The target, a DUF2958 domain-containing protein: MELIPTNIEQRLPPLYATEHVKLGDKIVHVKLFTPWTNWTWFVIEYNPETRICWGLVEGHETEWGYFSLDEIEAVEGRGGLRIERDIHFSVSSVRRLVEQGEIRGLV

The starting antibody Fv: VH: QVQLQQSGPEDVKPGASVKISCKASGYPGIKNYLDANWVKQSPGKGLEWLAHIRAKLKTDYNPSLKSRATLTVDKSSSTVYLELRSLTSEDSSVYYCARPHVFSPHRGMAYWGQGTTVTVSS VL: DIVMTQTPSSLPVSLGDQASISCRSSQSLQDRRGTIFLEWYLQKPGQSPKLLIYKGSKRASGVPDRFSGSGSGTDFTLKISRVEAEDLGIYYCFQTAQYPRTFGAGTKLELK

Backbone model:
């Protein structure tokens, strides 16, 4: 599946565009996940030229950071499983996702 | 856990080439996200970053290599190669490959190969 | 290229001492949002380097809490609160803010 389709890409802020927005008020546009682990990527900003994302990564720990769409697309799990976009995810603030239990590791 | 296994020691003459391998294992599908930094350590000296290959074969080289190096991959064997050409005695060093965690590239080079000693002698 | 300057080059200690190692960069290692592209590595004799700290202050998995990293901009510090025998070796700072990536020259932590 296409992880960041054109209609989502057009709405995603470029890198640094939300730098002055409070962390809890930042908007997550895309949730990517591994179907064979508990790893999740919450995409907030995206540069389509470099394909670098910025957002929140949940795995062993939860961490703000950069991650590469090229690397995420290359990941393959057991049985040929791939990282997927959550098609049921609604665009939400980080604060709302914490309140809903979607993001567990922020203090 | 990811493991990096490098090829054995090389004894060569000036002007020759060497091709050092770095095989990744320990995670299913690692062949799809081969990522390697190459680091040189000369005898009695510190560490020097040489090159980085990553997803979609994006590569960056230290200008100090003067275009004498090439990074390649063999996905079927989960192996990254560093080729060094036109060797001189200044290239006598231990060469390490290193990479980040599979899902967390911004968490530093968590995995290191055992090093490959290259000796260039007349 | 970003030049990384470590001080001191050698740091003699007794076991149980606090140790402090400085790393300065010729350019900021911090992006606009405050992400720090600075790592610390330890190389013990006869071993490959080992990651200690990433993003300036975050401990890698399995690294004891006696290790702490701090700093911002161009000035960074690694501290060891109580030196143990297993901490002896050569410490390197490393920047990932731009290519080519560069190491400091190293600081040898050794017994007096």
């Amino acid at each position: 599946m296409e992880l960041i389709p054109t209609n989502i890409e057009q709405r995603l802020p470029p890198l640094y565009a939300t730098e002055h927005v409070k962390l809890g008020d930042k908007i997550v546009h895309v949730k990517l996940f591994t179907p064979w682990t508990n790893w999740t990527w919450f995409v907030i900003e995206y540069n389509p030229e470099t394909r670098i994302c910025w957002g929140l990564v949940e795995g062993h720990e939860t961490e703000w950071g950069y991650f590469s769409l090229d690397e995420i697309e290359a990941v393959e799990g057991r049985g040929g499983l791939r990282i997927e976009r959550d098609i049921h995810f609604s665009v939400s603030s980080v604060r709302r996702l914490v309140e809903q239990g979607e993001i567990r590791g922020l203090v | 856990q990811v493991q990096l296994q490098q090829s054995g020691p090389e004894d060569v003459k000036p002007g020759a080439s060497v091709k050092i391998s770095c095989k990744a294992s320990g995670y299913p599908g690692i062949k799809n996200y081969l990522d390697a930094n190459w680091v040189k350590q000369s005898p009695g000296k510190g560490l020097e970053w040489l090159a980085h290959i990553r997803a979609k074969l994006k590569t960056d080289y230290n200008p100090s290599l003067k275009s004498r190096a090439t990074l390649t991959v063999d996905k079927s064997s989960s192996t990254v190669y560093l080729e060094l050409r036109s060797l001189t005695s200044e290239d006598s060093s231990v060469y390490y490959c290193a990479r980040p965690h599979v899902f967390s590239p911004h968490r530093g080079m968590a995995y290191w190969g055992q090093g490959t000693t290259v000796t260039v002698s007349s | 290229d970003i030049v990384m300057t470590q001080t001191p080059s050698s740091l003699p200690v007794s076991l149980g001492d606090q140790a402090s190692i400085s790393c300065r960069s010729s350019q900021s290692l911090q992006d606009r949002r405050g992400t720090i592209f600075l790592e610390w590595y330890l190389q013990k004799p006869g071993q490959s380097p080992k990651l200690l700290i990433y993003k300036g202050s975050k401990r890698a998995s399995g690294v004891p809490d006696r290790f702490s990293g701090s700093g911002s901009g161009t000035d960074f510090t690694l501290k060891i609160s109580r030196v143990e025998a297993e901490d002896l070796g050569i410490y390197y700072c490393f920047q990932t803010a731009q290519y080519p990536r560069t190491f400091g020259a190293g600081t040898k932590l050794e017994l007096k």

The site combines acidic residues (E19, E45, E63, D70, E71), aromatic surfaces (Y16, W39, W41, Y66) and a loop around E76. Binder residues carry VH or VL, bare residue names belong to the target, and numbering runs sequentially along each chain. Each variant is made from the best design so far, the parent, and compared with it. Every structure and outcome here is computed, and none is measured.

After VH P28R and VL D31V, does the antibody bind more or less avidly? Far less avidly, the prediction suggests. In the parent, VL D31 hydrogen-bonds to Y66, which a valine side chain cannot do, while VH P28 has no steady partner. The variant cannot be placed reliably, so blaming the lost bond is only an inference.

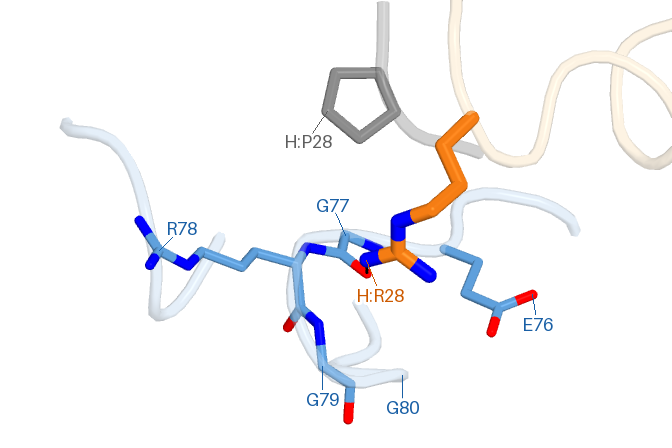
VH P28R near E76 to G80, with the old side chain gray, the new one orange and target residues blue. Throughout, dashed lines are the polar contacts of just the one model drawn; the description keeps to bonds found in a majority of the models.

Is the variant with VH K56R and VL R32N a stronger binder than the parent? No, it is predicted to be weaker. VH R56 keeps the salt bridge to D70 but loses the one to E73. Short, neutral VL N32 gives up the E19 salt bridge and hardly reaches Y16, and nearby packing against Y66 also goes.

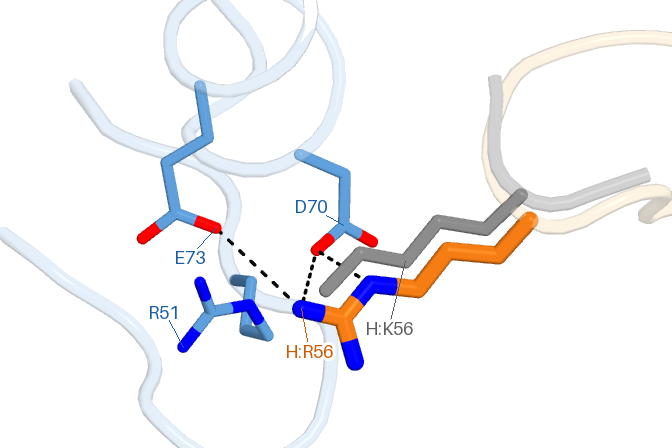
VH K56R beside R51, D70 and E73.

If VH N32D, VH R54G, VL D31I and VL R32I go in, is the complex more or less stable? Much less stable, as modelled, with no dependable pose. The isoleucines cannot reproduce the polar bonds to Y66 and E19, and VH D32 may repel E76, to which the asparagine hydrogen-bonds.

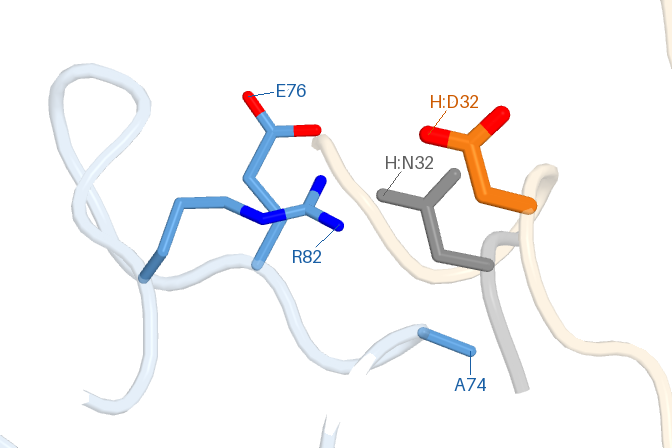
VH N32D with A74, E76 and R82.

Do VH P28S, VH G29D, VH R54Y and VL Q98K improve recognition? No, predicted recognition is about the same. Among the new residues only VH D29 engages the target, through packing and a backbone hydrogen bond at W36. Hydrogen bonds appear elsewhere to E76 and E71, but lost packing at E71, E63 and Y66 may offset them. The parent stays.

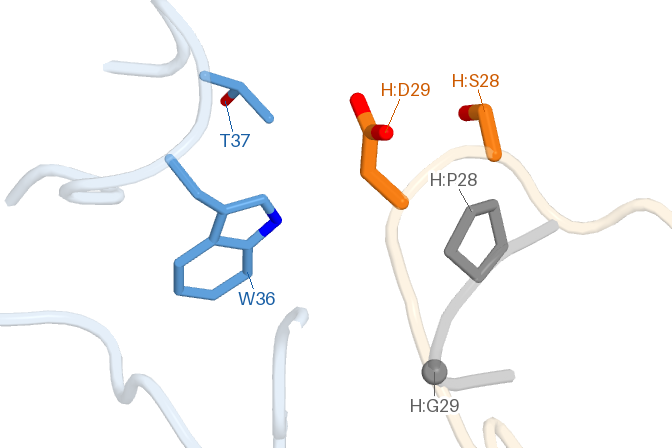
VH G29D and VH P28S near W36 and T37, with the old binder laid onto the new pose.

Does the variant with VH G29R and VH F103H bind more tightly than the parent? No, far less tightly by prediction, and its placement is uncertain. In the parent, VH F103 nestles among T34, W36, W39, W41 and V75. Polar histidine probably suits that hydrophobic pocket poorly, though the bulk added at VH 29 may also matter.

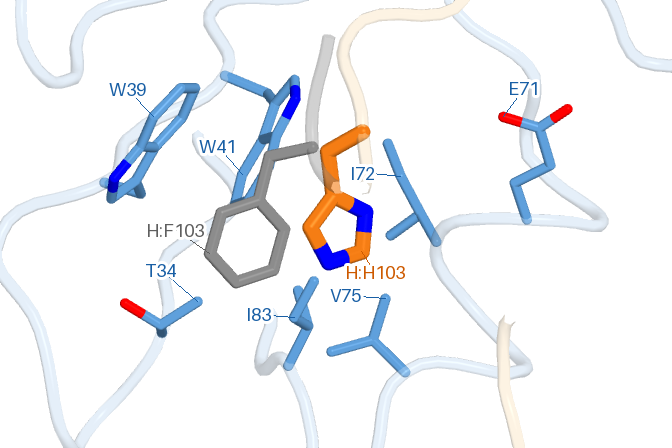
VH F103H laid onto the parent's pose, among T34, W39, W41 and V75.

After VL R32K and VL F37L, is binding more or less avid? Less avid, according to the calculation. VL K32 still lies against Y16 but loses the E19 salt bridge, so positive charge alone does not preserve it. VL L37 lacks the ring's contact with Y66, and VL D31 and VL T35 stop packing there too.

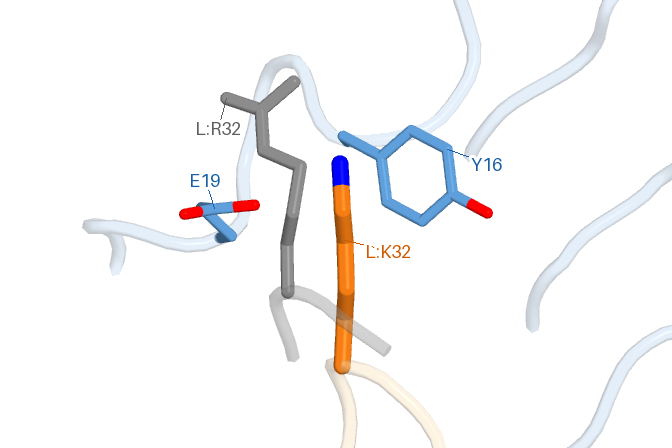
VL R32K beside Y16 and E19.

Is the variant with VH P105Y and VL R33G a stronger binder? No, it is predicted to be much weaker, and no trustworthy pose emerges. Glycine removes a side chain that rests on Y16 and W54 and pairs with E45. Tyrosine may also crowd the spot where VH P105 meets E71.

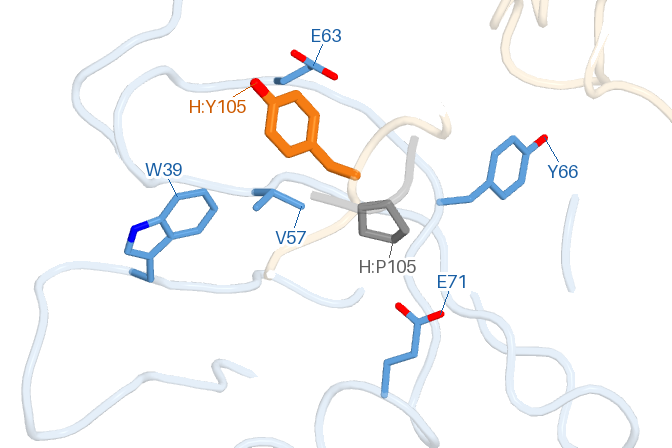
VH P105Y laid onto the parent's pose, near W39, V57, E63, Y66 and E71.

With VH R54K, VH S104N, VL F37P and VL Y54K, would the complex be more or less stable? Less stable, in the model. Two aromatic contacts disappear, VL F37 with Y66 and the framework residue VL Y54 with E63. VH R107 also leaves E63, and a new hydrogen bond there from VH H106 apparently does not compensate.

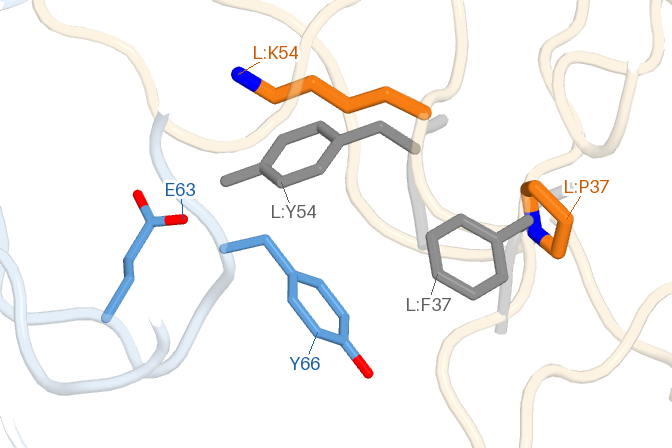
VL Y54K and VL F37P with E63 and Y66.

Do VH K58T and VL R32L confer better recognition? No, predicted recognition worsens sharply. Leucine keeps the contact with Y16, but the swaps remove salt bridges to D70 and E19, respectively. VH A55 and VH K56 also lose some packing, suggesting that charge pairs help seat the antibody on this acidic surface.

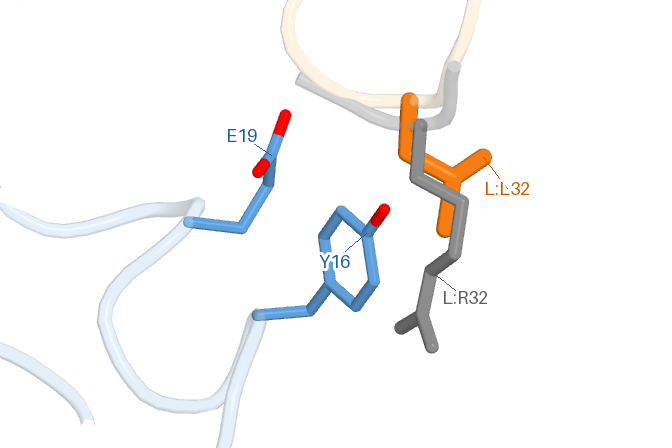
VL R32L beside Y16 and E19.

Does the variant with VH Y33R and VL R32H bind more tightly? No, it is expected to bind less tightly. VH R33 extends its position's contacts from V75 to E71 and A74. However, VL H32 offers E19 a hydrogen bond in place of a salt bridge, and VH K58 loses its bridge to D70, which may outweigh the added packing.

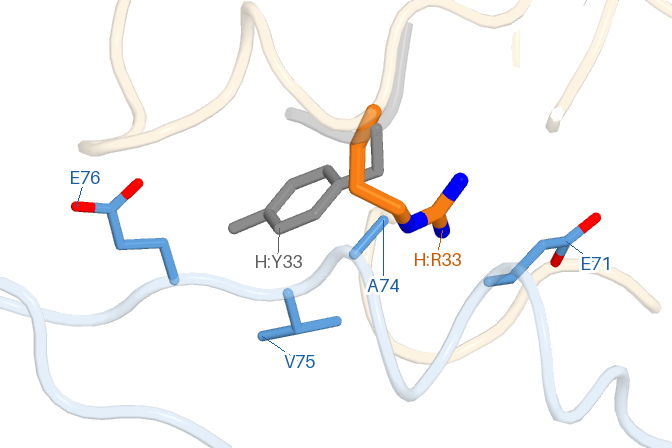
VH Y33R with E71, A74, V75 and E76.

After VH F103M and VL D31Y, does the antibody bind more or less avidly? Far less avidly, by prediction. Flexible methionine may fill the tryptophan-lined pocket less well than a flat ring, and tyrosine replaces a small partner of Y66 with a bulky one. Without a reliable pose, both explanations stay tentative.

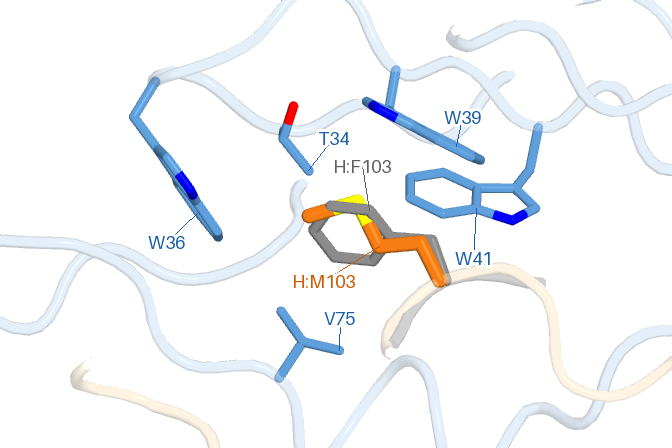
VH F103M laid onto the parent's pose, among T34, W36, W39, W41 and V75.

Is the variant with VH G29D, VH N32G, VH S104K and VH P105L a stronger binder? Yes, it is predicted to be stronger, and it becomes the parent. In CDR-H1, VH 32 loses its bond to E76, but VH D29 and VH K31 pair backbone to backbone with R78 and E76. In CDR-H3, VH L105 lies on V57, E63 and G65 instead of E71, VH H101 reaches W39, and VH R107 leaves E63. VH K104 only grazes the target. Both loops seem to settle differently, and no single swap can take the credit.

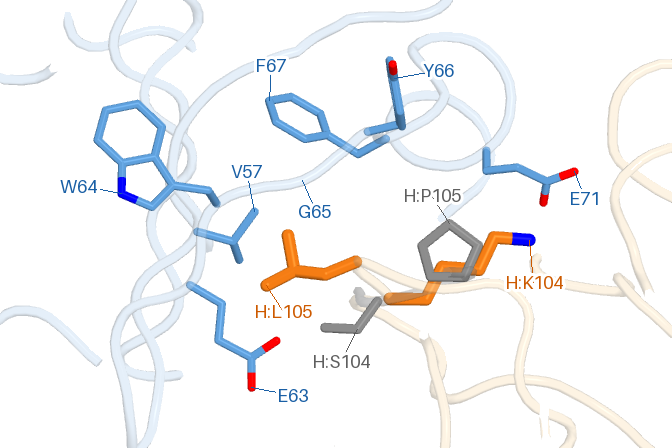
VH P105L and VH S104K near V57, E63 to F67 and E71, with the old binder laid onto the new pose.

If VH P28A and VH K31R go in, is the complex more or less stable? About equally stable, as computed, so neither is kept. VH 28 only brushes W36 either way, and VH 31 bonds to E76 through its backbone, which arginine supplies as well as lysine does.

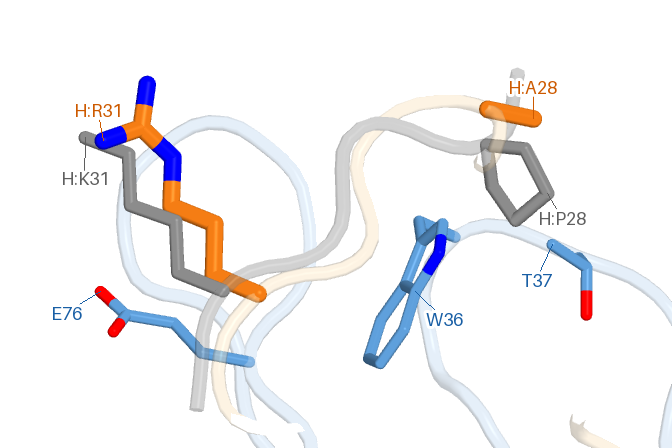
VH K31R and VH P28A with W36, T37 and E76.

Do VH P28E and VH D35N improve recognition? Yes, predicted recognition improves, and both carry forward. VH E28 scarcely meets W36, much like the proline. VH D35, however, sits close to the equally negative E71, so neutral asparagine plausibly relieves repulsion without adding a bond. Neither swap is tested alone.

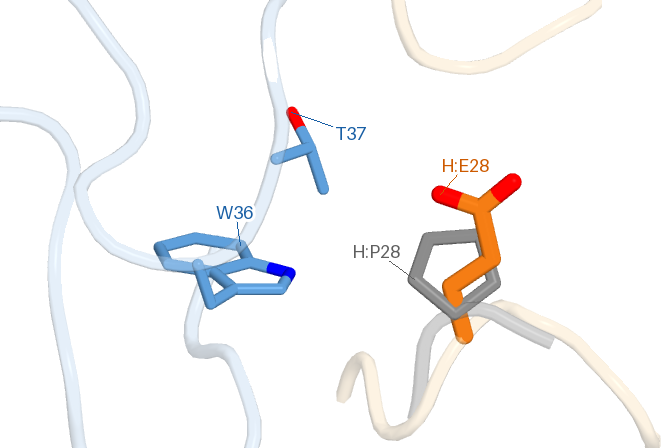
VH P28E near W36 and T37.

Does the variant with VH G29 and VH P105 restored (VH D29G and VH L105P) bind more tightly than the parent? Yes, more tightly in the model, and it takes over as parent. Glycine trades packing against R78 for backbone hydrogen bonds with G77 and R78. Proline covers less of the target than leucine but keeps V57, E63 and G65, and may stiffen the loop. Swaps that arrive in a successful group need not all be useful.

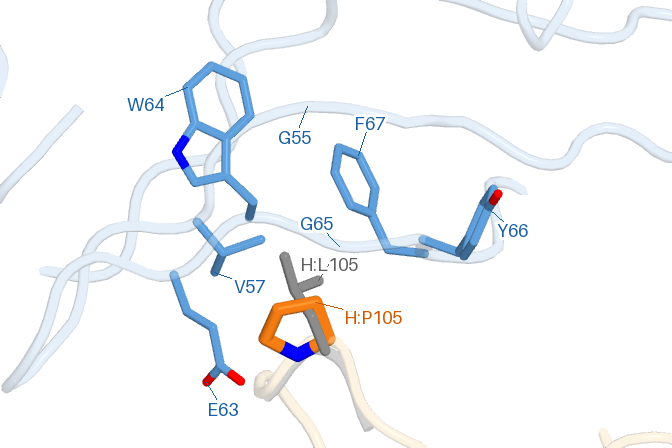
VH L105P beside G55, V57 and E63 to F67.

After VH K31R and VH G32N, is binding more or less avid? Apparently neither, as predicted binding looks unchanged, and the parent stays. VH R31 adds a salt bridge to E76 and VH N32 a hydrogen bond. These contacts do not explain the lack of gain.

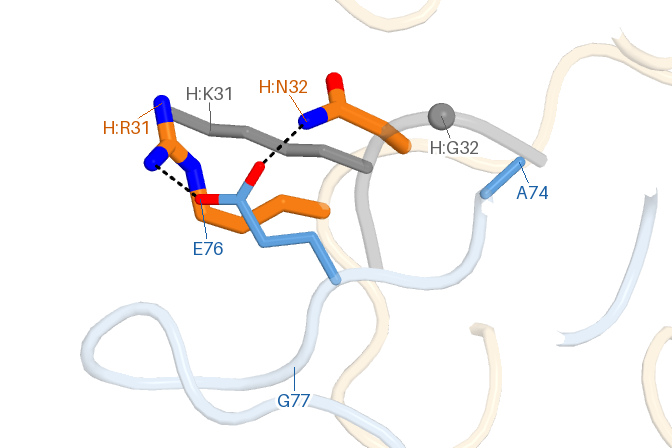
VH K31R and VH G32N with A74, E76 and G77.

The best design carries VH P28E, VH N32G, VH D35N and VH S104K, and is predicted to bind far better than the start: VH: QVQLQQSGPEDVKPGASVKISCKASGYEGIKGYLNANWVKQSPGKGLEWLAHIRAKLKTDYNPSLKSRATLTVDKSSSTVYLELRSLTSEDSSVYYCARPHVFKPHRGMAYWGQGTTVTVSS VL: DIVMTQTPSSLPVSLGDQASISCRSSQSLQDRRGTIFLEWYLQKPGQSPKLLIYKGSKRASGVPDRFSGSGSGTDFTLKISRVEAEDLGIYYCFQTAQYPRTFGAGTKLELK

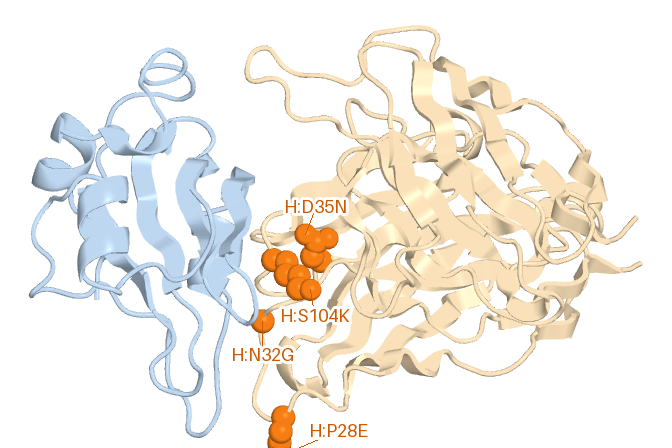
The final complex, with the target pale blue, the binder pale orange and side chains that differ from the start as orange spheres.

Against this target, the predictions favor phenylalanine at VH 103, in the pocket formed by T34, W39, W41 and V75. Around it, VH H101 and VH K104 lie against W39, and VH P105 against V57, E63 and G65. The E76 to R78 loop is held largely through the backbone of VH G29 and VH K31, and extra side-chain bonds to E76 bring no evident gain. A neutral residue at VH 35 appears to suit nearby E71, while VH K56 supplies a positive partner for D70.

In VL, the predictions favor the starting residues: arginines at VL 32 and VL 33 for E19, E45 and Y16, small polar VL D31 and aromatic VL F37 for Y66, and VL Y54 and VL K55 for E63. They argue against replacing those arginines, even with lysine at VL 32, against hydrophobic or bulky residues at VL 31, and against giving up the aromatic contacts. Because every variant combines swaps, each of these preferences remains an inference.